The target was ferredoxin: MGDRWHVEVDRSVCIGSAQCVHHAPDGFRLDTGRQSHPADPETDANESILAAAESCPVEAIVITLLGSGEPVFPPEE

The starting antibody Fv, numbered sequentially along each chain, was: VH: DVQLQESGPSLVKPSQTLSLTCSVTGDSIRRRGWSWIRKFPGNRLEYMGYVRRYGGNTYNPSLKSRISITRDTSKNQYYLDLNSVTTEDTATYYCANTFQGYWGQGTLVTVSA VL: DIVLTQSPATLSVTPGNSVSLSCRASQSIYETLHWYQQKSHESPRLLIKAADILESGIPSRFSGSGSGTDFTLSINSVETEDFGMYFCQQFIKHLMTFGGGTKLEIK

Predicted starting complex, target first:
Amino acid sequence: MGDRWHVEVDRSVCIGSAQCVHHAPDGFRLDTGRQSHPADPETDANESILAAAESCPVEAIVITLLGSGEPVFPPEE
Amino acid sequence: DVQLQESGPSLVKPSQTLSLTCSVTGDSIRRRGWSWIRKFPGNRLEYMGYVRRYGGNTYNPSLKSRISITRDTSKNQYYLDLNSVTTEDTATYYCANTFQGYWGQGTLVTVSA
Amino acid sequence: DIVLTQSPATLSVTPGNSVSLSCRASQSIYETLHWYQQKSHESPRLLIKAADILESGIPSRFSGSGSGTDFTLSINSVETEDFGMYFCQQFIKHLMTFGGGTKLEIK
């Protein structure tokens, strides 16, 4: 059984970060202000989406398990 | 308005540890990642390292054995420690968030016997 | 390591003329490039975000363009307050780098 994720982009800190679209083009899209949005905020676990979250220099992407809300990214401290 | 201010010694002897403090006002340091940058004589900028918003660090590999960046969210401060300095570490040191364009005024640190 | 190469190293211009400054990346950084200005005895000042987004408060004579590996900062009708150093900075990964800079000076 594959995990299901909730994906959010914190737009209060996101500026022109096209990295998520380049890493996971089916998982994110840019709006007209060049802000990144999840294409589907509830999605199957996906290594490309995780890679986009890990590579974002402003750390704007948060991923949790759908249902339980347990963190996938960033990991628990 | 976010403001950053560096503080620490202006003169450090070779082989000692250079320790600087960045004090941040106008925003919580938990909300962003924060970096240290230095400018050498001759106007070359070097990105030294970064403490991430969600914890963890990224350091310039050339400094990795001697650099430490830490923070104290209760004081809204973050810190640079650079061990085993030489005269080649003489530079103006800045604390910054380079994504948003927030910079301190810079502090010149001279490493000299 | 992503190397940013700025050219020219020095650019002499008469106020009122227009200039373009180049920044080339050693590999694609998409649009993840900022442009900074630094005048003598001042901290760097962010001009252009993410290749082509003008920072609030920056005069409209500044503009940026490019993506991938080739980036340009343009200054239309240079004014005397524009002289100083210009740096590009990539942020595709957490380990960021700066270009070597272009000095803009009066001709």
């Amino acid at each position: 059984m594959g995990d299901r994720w909730h994906v959010e982009v914190d737009r209060s800190v996101c500026i022109g970060s096209a990295q998520c679209v380049h890493h996971a083009p089916d998982g994110f899209r840019l709006d007209t202000g060049r802000q990144s949005h999840p294409a589907d905020p509830e999605t199957d676990a996906n290594e490309s989406i995780l890679a986009a979250a890990e590579s974002c220099p402003v750390e704007a992407i948060v991923i949790t398990l759908l249902g339980s809300g347990e963190p996938v990214f960033p990991p628990e401290e | 308005d976010v403001q950053l201010q560096e503080s620490g010694p202006s003169l450090v002897k070779p082989s000692q540890t250079l320790s600087l403090t960045c004090s941040v006002t106008g925003d919580s340091i938990r909300r962003r990642g924060w970096s240290w940058i230095r400018k050498f004589p001759g106007n070359r900028l070097e990105y030294m390292g970064y403490v991430r918003r969600y914890g963890g660090n990224t350091y310039n590999p050339s400094l990795k054995s001697r650099i430490s960046i830490t923070r104290d969210t209760s004081k809204n401060q973050y810190y640079l420690d650079l061990n085993s300095v030489t005269t080649e570490d003489t530079a103006t040191y800045y604390c910054a968030n380079t994504f948003q364009g927030y910079w301190g005024q810079g502090t010149l640190v001279t490493v000299s016997a | 390591d992503i190397v940013l190469t700025q050219s020219p190293a020095t650019l002499s211009v008469t106020p009122g003329n227009s200039v373009s400054l180049s920044c080339r990346a050693s590999q694609s950084i998409y649009e993840t490039l900022h442009w900074y200005q630094q005048k003598s005895h001042e901290s760097p000042r962010l001009l252009i975000k993410a290749a082509d987004i003008l920072e609030s408060g920056i005069p409209s004579r500044f503009s940026g363009s490019g993506s991938g590996t080739d980036f340009t900062l343009s200054i239309n009708s240079v004014e005397t307050e524009d002289f100083g150093m210009y740096f590009c900075q990539q942020f595709i990964k957490h380990l960021m780098t700066f270009g070597g800079g272009t000095k803009l000076e009066i001709k």

Every structure and binding outcome here came from computation, not from experiment.

The first mutant carried VL Y30N, replacing a CDR-L1 tyrosine that lay against target H22. Predicted binding was essentially unchanged, and the starting design remained the running best. The asparagine formed a hydrogen bond to target Q19 instead, so a polar contact may have made up for the lost ring packing.

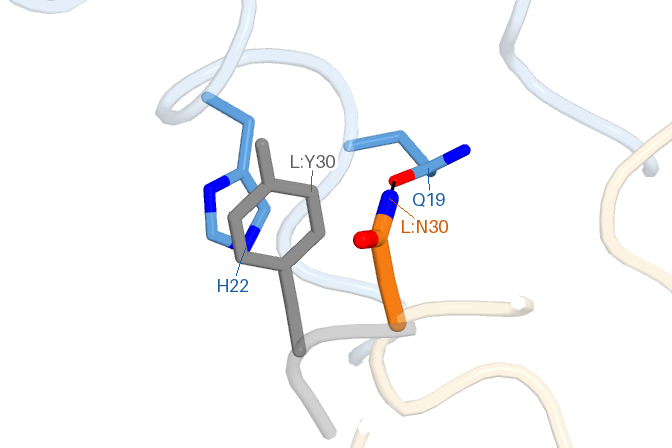
VL Y30N is shown near target Q19 and H22, with the old side chain gray, the new one orange and target residues blue. Throughout, dashed lines are the polar contacts of just the one model drawn; the text counts only contacts that most of the models share.

VL I53L altered a CDR-L2 residue that rested on target R34. The edit brought neither a predicted gain nor a loss, and was not kept. Leucine met the same arginine, which suggested that either shape of hydrocarbon could serve there.

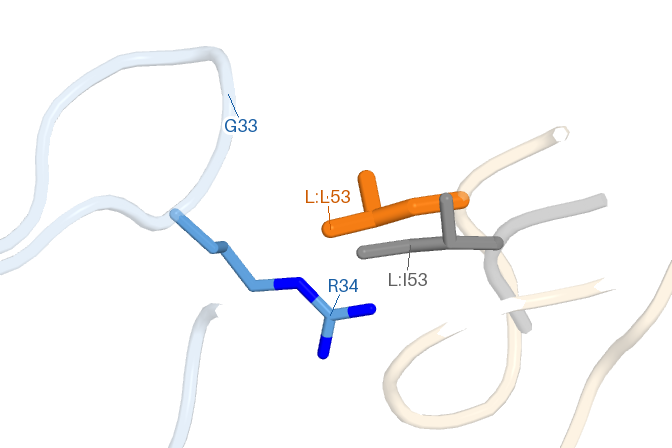
VL I53L appears beside target G33 and R34.

In CDR-H2, VH Y50D removed a tyrosine that donated a hydrogen bond to the backbone of target P57. The complex was predicted to be about as stable as before, and the running best stood. Aspartate found no lasting partner, while VL F91 picked up contacts with target S17 and Q19. The tyrosine's bond was apparently dispensable or readily compensated.

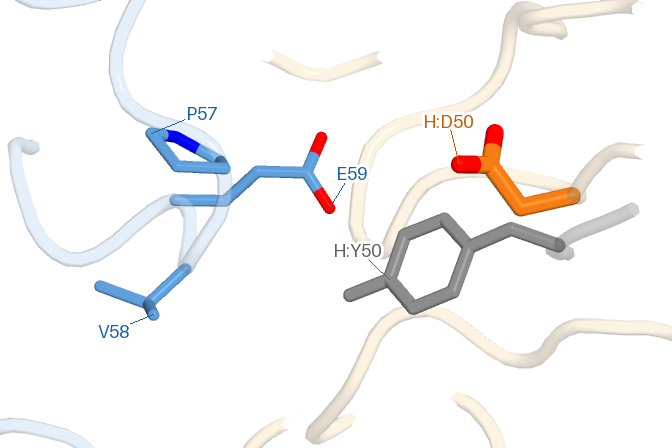
VH Y50D is drawn with target P57, V58 and E59.

The next mutant combined VH F99L, VL I92S and VL H94S. The phenylalanine had covered target P57 and V58, the isoleucine had met target Q19 with both side chain and backbone, and the histidine had touched target P57 while hydrogen bonding to the backbone of C56. Together the edits left predicted binding about level, and none was retained. VH L99 covered the same patch, VL S92 kept only its backbone bond, and VL S94 made no persistent contact. New interactions elsewhere, including a salt bridge from VH R52 to target E59, may have offset the losses.

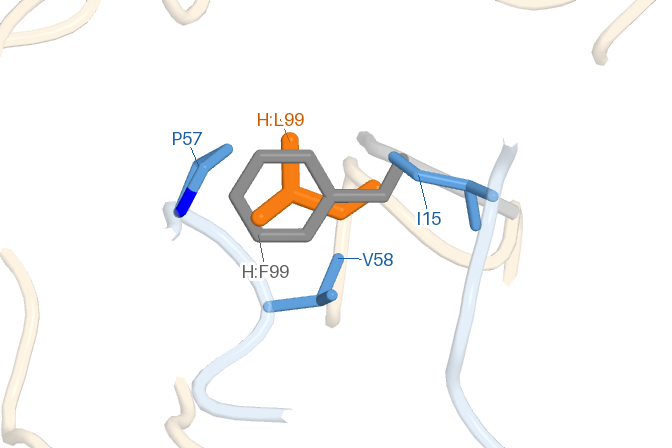
VH F99L is shown with target I15, P57 and V58.

VH Y54F, VH F99H and VH Q100H were then made together. The tyrosine had lain against target E59 and P74, with a backbone hydrogen bond to the former. The phenylalanine had covered target P57 and V58, and the glutamine had only grazed target V13 and I15. This mutant was predicted to stabilize the complex and became the running best.

VH F54 kept the tyrosine's contacts and added target F73, while VH H99 extended to target I15. VH H100 settled against target V13 and I15 and hydrogen bonded to the valine's backbone. Elsewhere, VH R52 and VH R53 gained polar contacts with target E59, and VH Y50 lost its hydrogen bond. Fuller coverage of nonpolar surface probably helped, although no single edit could be credited.

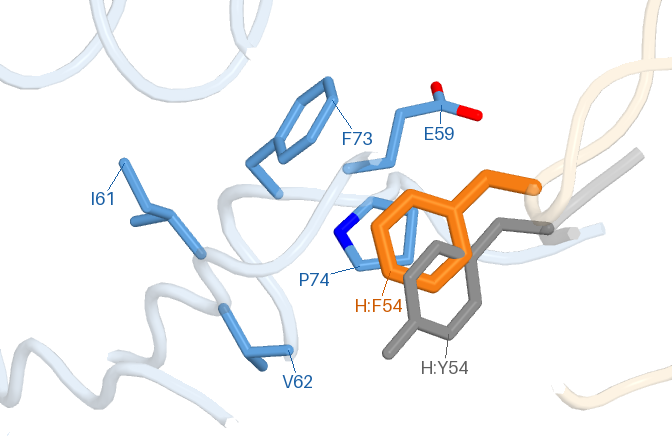
VH Y54F appears among target E59, I61, V62, F73 and P74.

VL H94Y changed a CDR-L3 histidine that now sat against target P57 and E59. The result was a predicted gain, and the edit was carried forward. Tyrosine preserved both contacts and added a hydrogen bond to the backbone of target C56. That bond came and went in later models, so the fit of the larger ring may have mattered more.

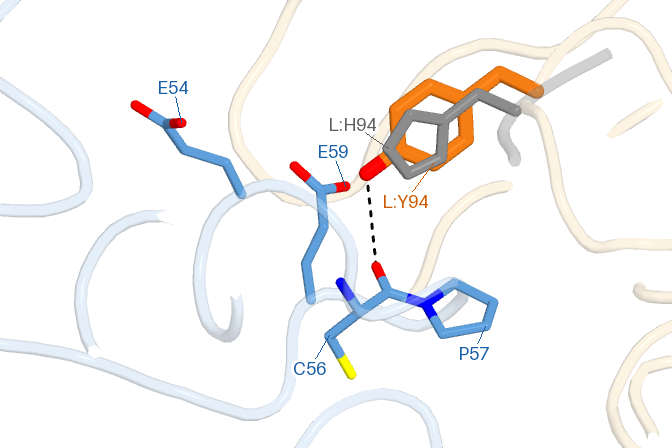
VL H94Y is drawn with target E54, C56, P57 and E59.

Another mutant joined VH Y50H, VL E31F and VL I92L. The glutamate had hydrogen bonded to target H22, whereas the tyrosine and isoleucine by now only brushed target P57 and Q19, respectively. The combination was predicted to weaken binding greatly and was discarded. None of the new side chains made firm contact. Despite some new contacts elsewhere, the salt bridge from VH R52 to target E59 and the bond from VL Y94 to target C56 disappeared. The interface seemed to have shifted, but the responsible edit could not be identified.

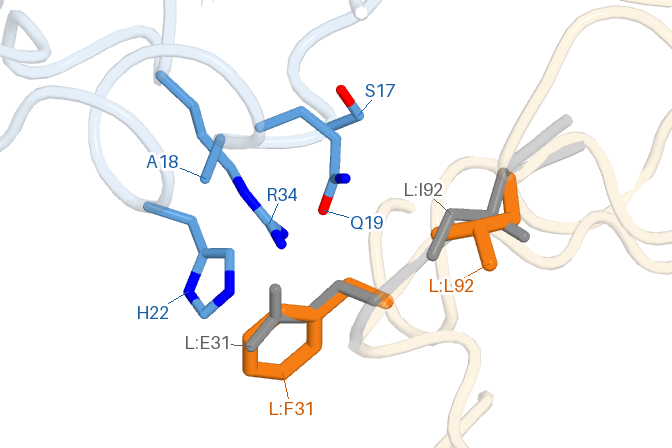
VL E31F and VL I92L are shown near target S17, A18, Q19, H22 and R34.

VL F91L replaced a CDR-L3 ring that spanned target I15 and P57. A large predicted loss followed, so phenylalanine stayed. Leucine scarcely reached target P57, and the effect spread across chains: VH H99 lost contact with target P57, and VH H100 with target I15. The broad ring probably both covered this nonpolar patch and supported CDR-H3 against it.

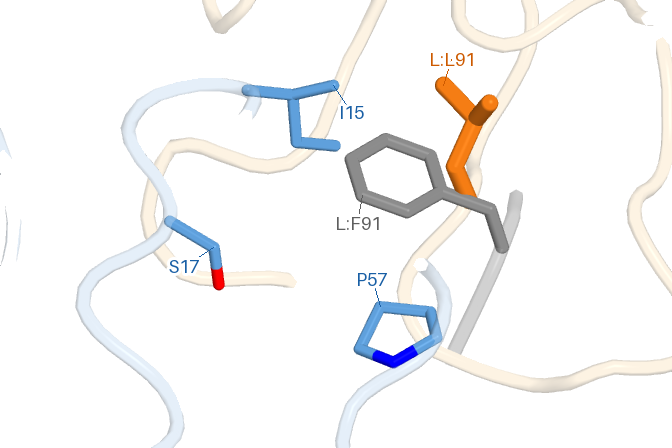
VL F91L appears with target I15, S17 and P57.

In CDR-H1, VH R32L exchanged an arginine that made only glancing contact with target S12 and V13. It was predicted to strengthen binding and entered the running best. Leucine nestled against target V13, although VH H99 lost its contact with target P57. A compact hydrocarbon likely suited the valine better than a long, charged side chain did.

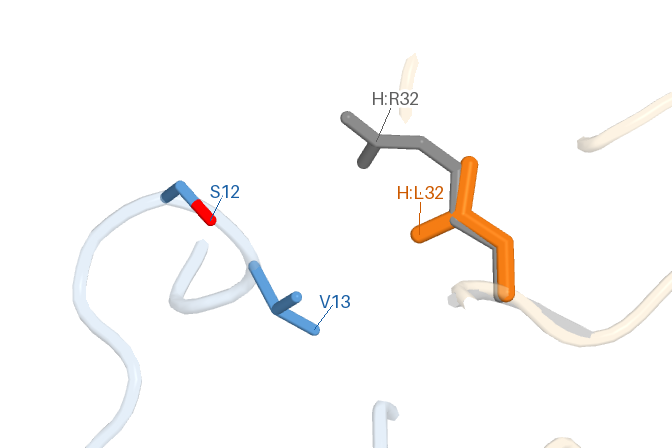
VH R32L is shown beside target S12 and V13.

VL E31L removed the CDR-L1 glutamate that hydrogen bonded to target H22. The edit was predicted to stabilize the complex, and it was kept. Leucine only skimmed target S17, A18 and R34, so the contacts did not explain the gain. One possibility was that shedding a negative charge eased the approach to an acidic target.

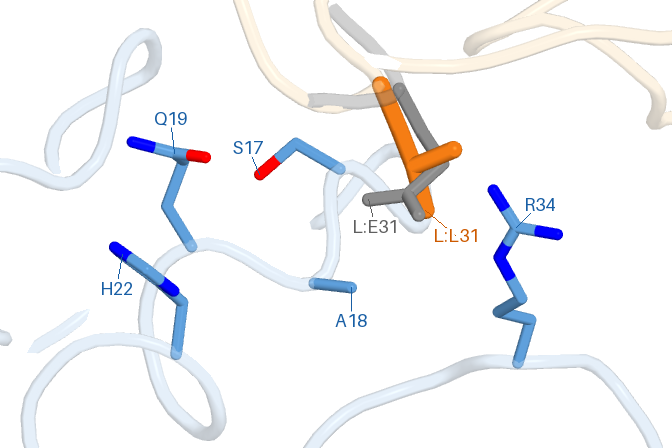
VL E31L is drawn with target S17, A18, Q19, H22 and R34.

VH R31V, VH R53E and VH H100I came as a set. VH R31 had hydrogen bonded to target S12, and VH H100 had engaged target V13 and I15. VH R53 had formed a salt bridge with target D10, along with packing and backbone hydrogen bonds at target E59. The predicted loss was large, and the set was dropped. The model gave no reliable placement for this mutant, so its contacts could not be read. Repulsion between the new glutamate and the target's acids was plausible, but could not be separated from the other edits.

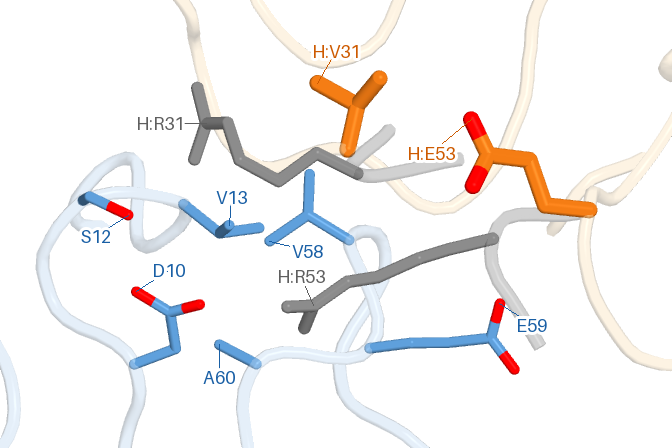
VH R53E and VH R31V are overlaid on the earlier design's pose, near target D10, S12, V13 and E59.

VH R53F changed only the arginine that linked target D10 and E59. This was predicted to weaken binding, and the running best was unchanged. Phenylalanine made no sustained contact, and VH R31 lost its bond to target S12. A neutral ring seemed a poor partner for this acidic site.

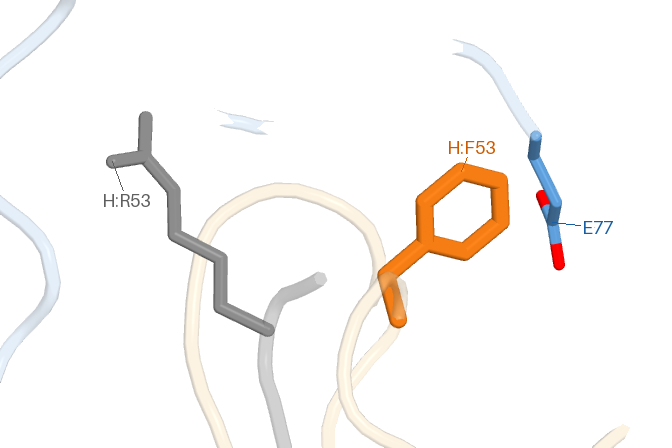
VH R53F is shown with target E77, the old binder superimposed on the new pose.

VH L32I moved the branch point of the side chain lying on target V13. Predicted stability hardly changed, and leucine was retained. Isoleucine touched the same valine, while VH R31 gained a bond to the backbone of target S12. Nonpolar character appeared to matter more here than exact shape.

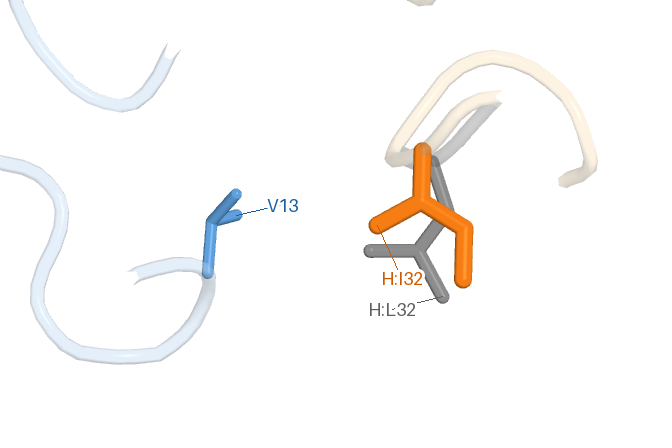
VH L32I appears next to target V13.

With VH R53D, aspartate took the place of the arginine that contacted target D10 and E59. The mutant was predicted to destabilize the complex severely and was set aside. Aspartate held no target residue, and neighboring VH F54 lost its backbone bond to target E59, though it gained contact with target P75. Like charges probably repelled, which would explain why an acid fared worse than phenylalanine.

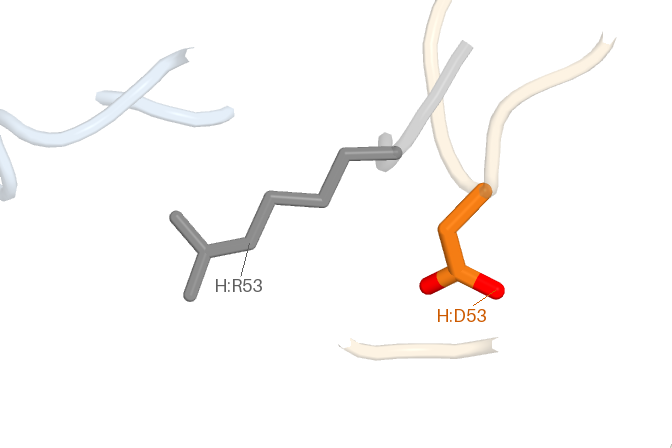
VH R53D is shown with the old binder superimposed on the new pose and no target residue near enough to draw.

VH R53K put lysine at the same site by target D10 and E59. Binding was predicted to stay much the same, so arginine remained. Lysine preserved the interactions with target E59 but not the salt bridge to D10, while VH H99 and VL Y94 gained bonds to the backbone of target P57 and C56, respectively. Taken together, the edits here suggested that positive charge and a hold on target E59 mattered more than that particular salt bridge.

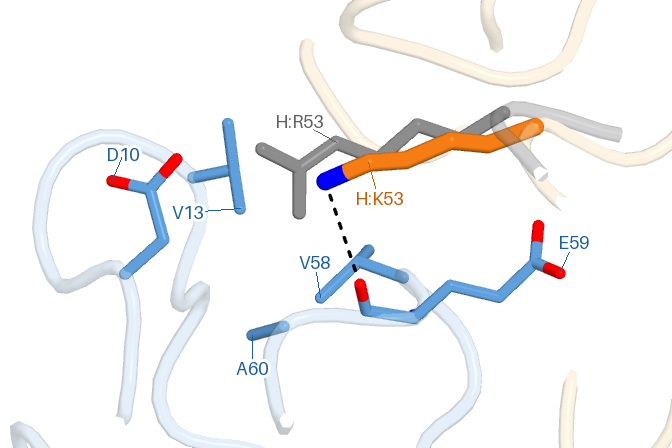
VH R53K is drawn with target D10, V13, V58, E59 and A60.

A further mutant carried VH R53E, VH F54R and VL T32H. The arginine had engaged target D10 and E59, the phenylalanine target E59, F73 and P74, and the threonine target Q19. It produced a large predicted loss and was not adopted. Its position on the target was too uncertain to assign contacts. An acid at VH 53 was again a likely contributor, though the lost ring or the bulkier VL H32 could also have played a part.

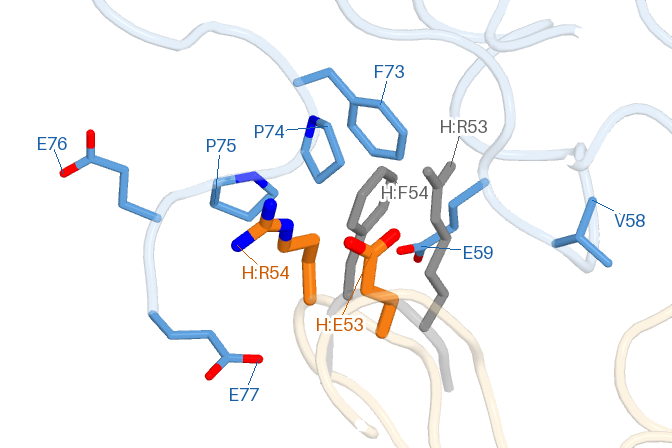
VH F54R and VH R53E appear with target V58, E59 and F73 through E77.

VL L31I altered the leucine that lightly touched target S17, A18 and R34. The edit was predicted to destabilize the complex, and leucine stayed. Isoleucine pressed more closely on target S17, while adjacent VL Y30 gained contact with target A18 but lost a hydrogen bond to target H22. Branching next to the backbone may have nudged the loop out of its preferred position.

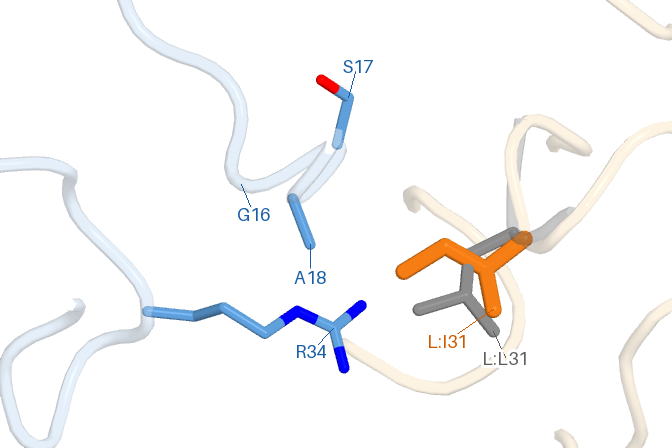
VL L31I is shown near target G16, S17, A18 and R34.

VH R31K, VL Y30F and VL F91V were tried in combination. The arginine had hydrogen bonded to target S12, the tyrosine had both touched and hydrogen bonded to target H22, and the phenylalanine had covered target I15 and P57. These edits were predicted to weaken binding sharply, and none was kept. Both hydrogen bonds vanished, although VL F30 still lay against target H22, and VL V91 made only faint contact with the nonpolar patch. Given the earlier result for VL F91L, losing that ring was probably a major cause.

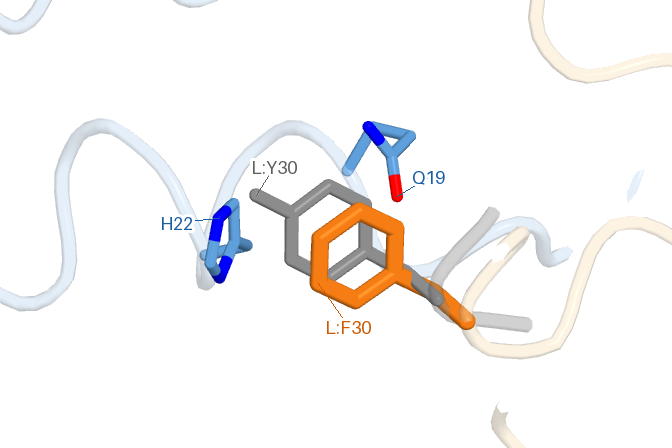
VL Y30F appears beside target Q19 and H22.

The best design overall carried VH R32L, Y54F, F99H and Q100H together with VL E31L and H94Y, and represented a large predicted gain over the start. Its sequence was: VH: DVQLQESGPSLVKPSQTLSLTCSVTGDSIRRLGWSWIRKFPGNRLEYMGYVRRFGGNTYNPSLKSRISITRDTSKNQYYLDLNSVTTEDTATYYCANTHHGYWGQGTLVTVSA VL: DIVLTQSPATLSVTPGNSVSLSCRASQSIYLTLHWYQQKSHESPRLLIKAADILESGIPSRFSGSGSGTDFTLSINSVETEDFGMYFCQQFIKYLMTFGGGTKLEIK

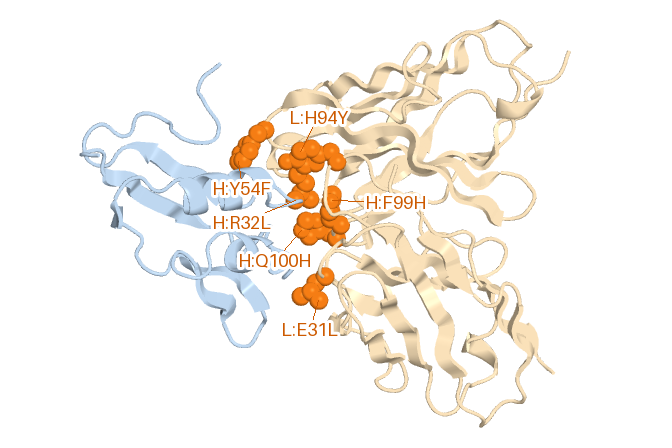
The whole final complex is shown with the target pale blue, the binder pale orange and side chains that differ from the start as orange spheres.

Against this ferredoxin, the predictions favored a binder that covered the nonpolar loop residues V13, I15, P57 and V58 and placed positive charge beside the acidic D10 and E59. The clearest preferences were for an aromatic ring at VL 91 and arginine or lysine at VH 53. Leucine or isoleucine suited VH 32, tyrosine suited VL 94, and leucine was preferred to glutamate at VL 31. Phenylalanine at VH 54 and histidines at VH 99 and VH 100 were favored as a group. Around these, the modelled interface retained salt bridges from VH R52 to target E59 and from VL D52 to target R34, neither tested by an edit, and hydrogen bonds from VH R31 to target S12 and from VL Y30 to target H22.

The predictions disfavored a smaller aliphatic side chain at VL 91, isoleucine at VL 31, and phenylalanine or, above all, an acid at VH 53.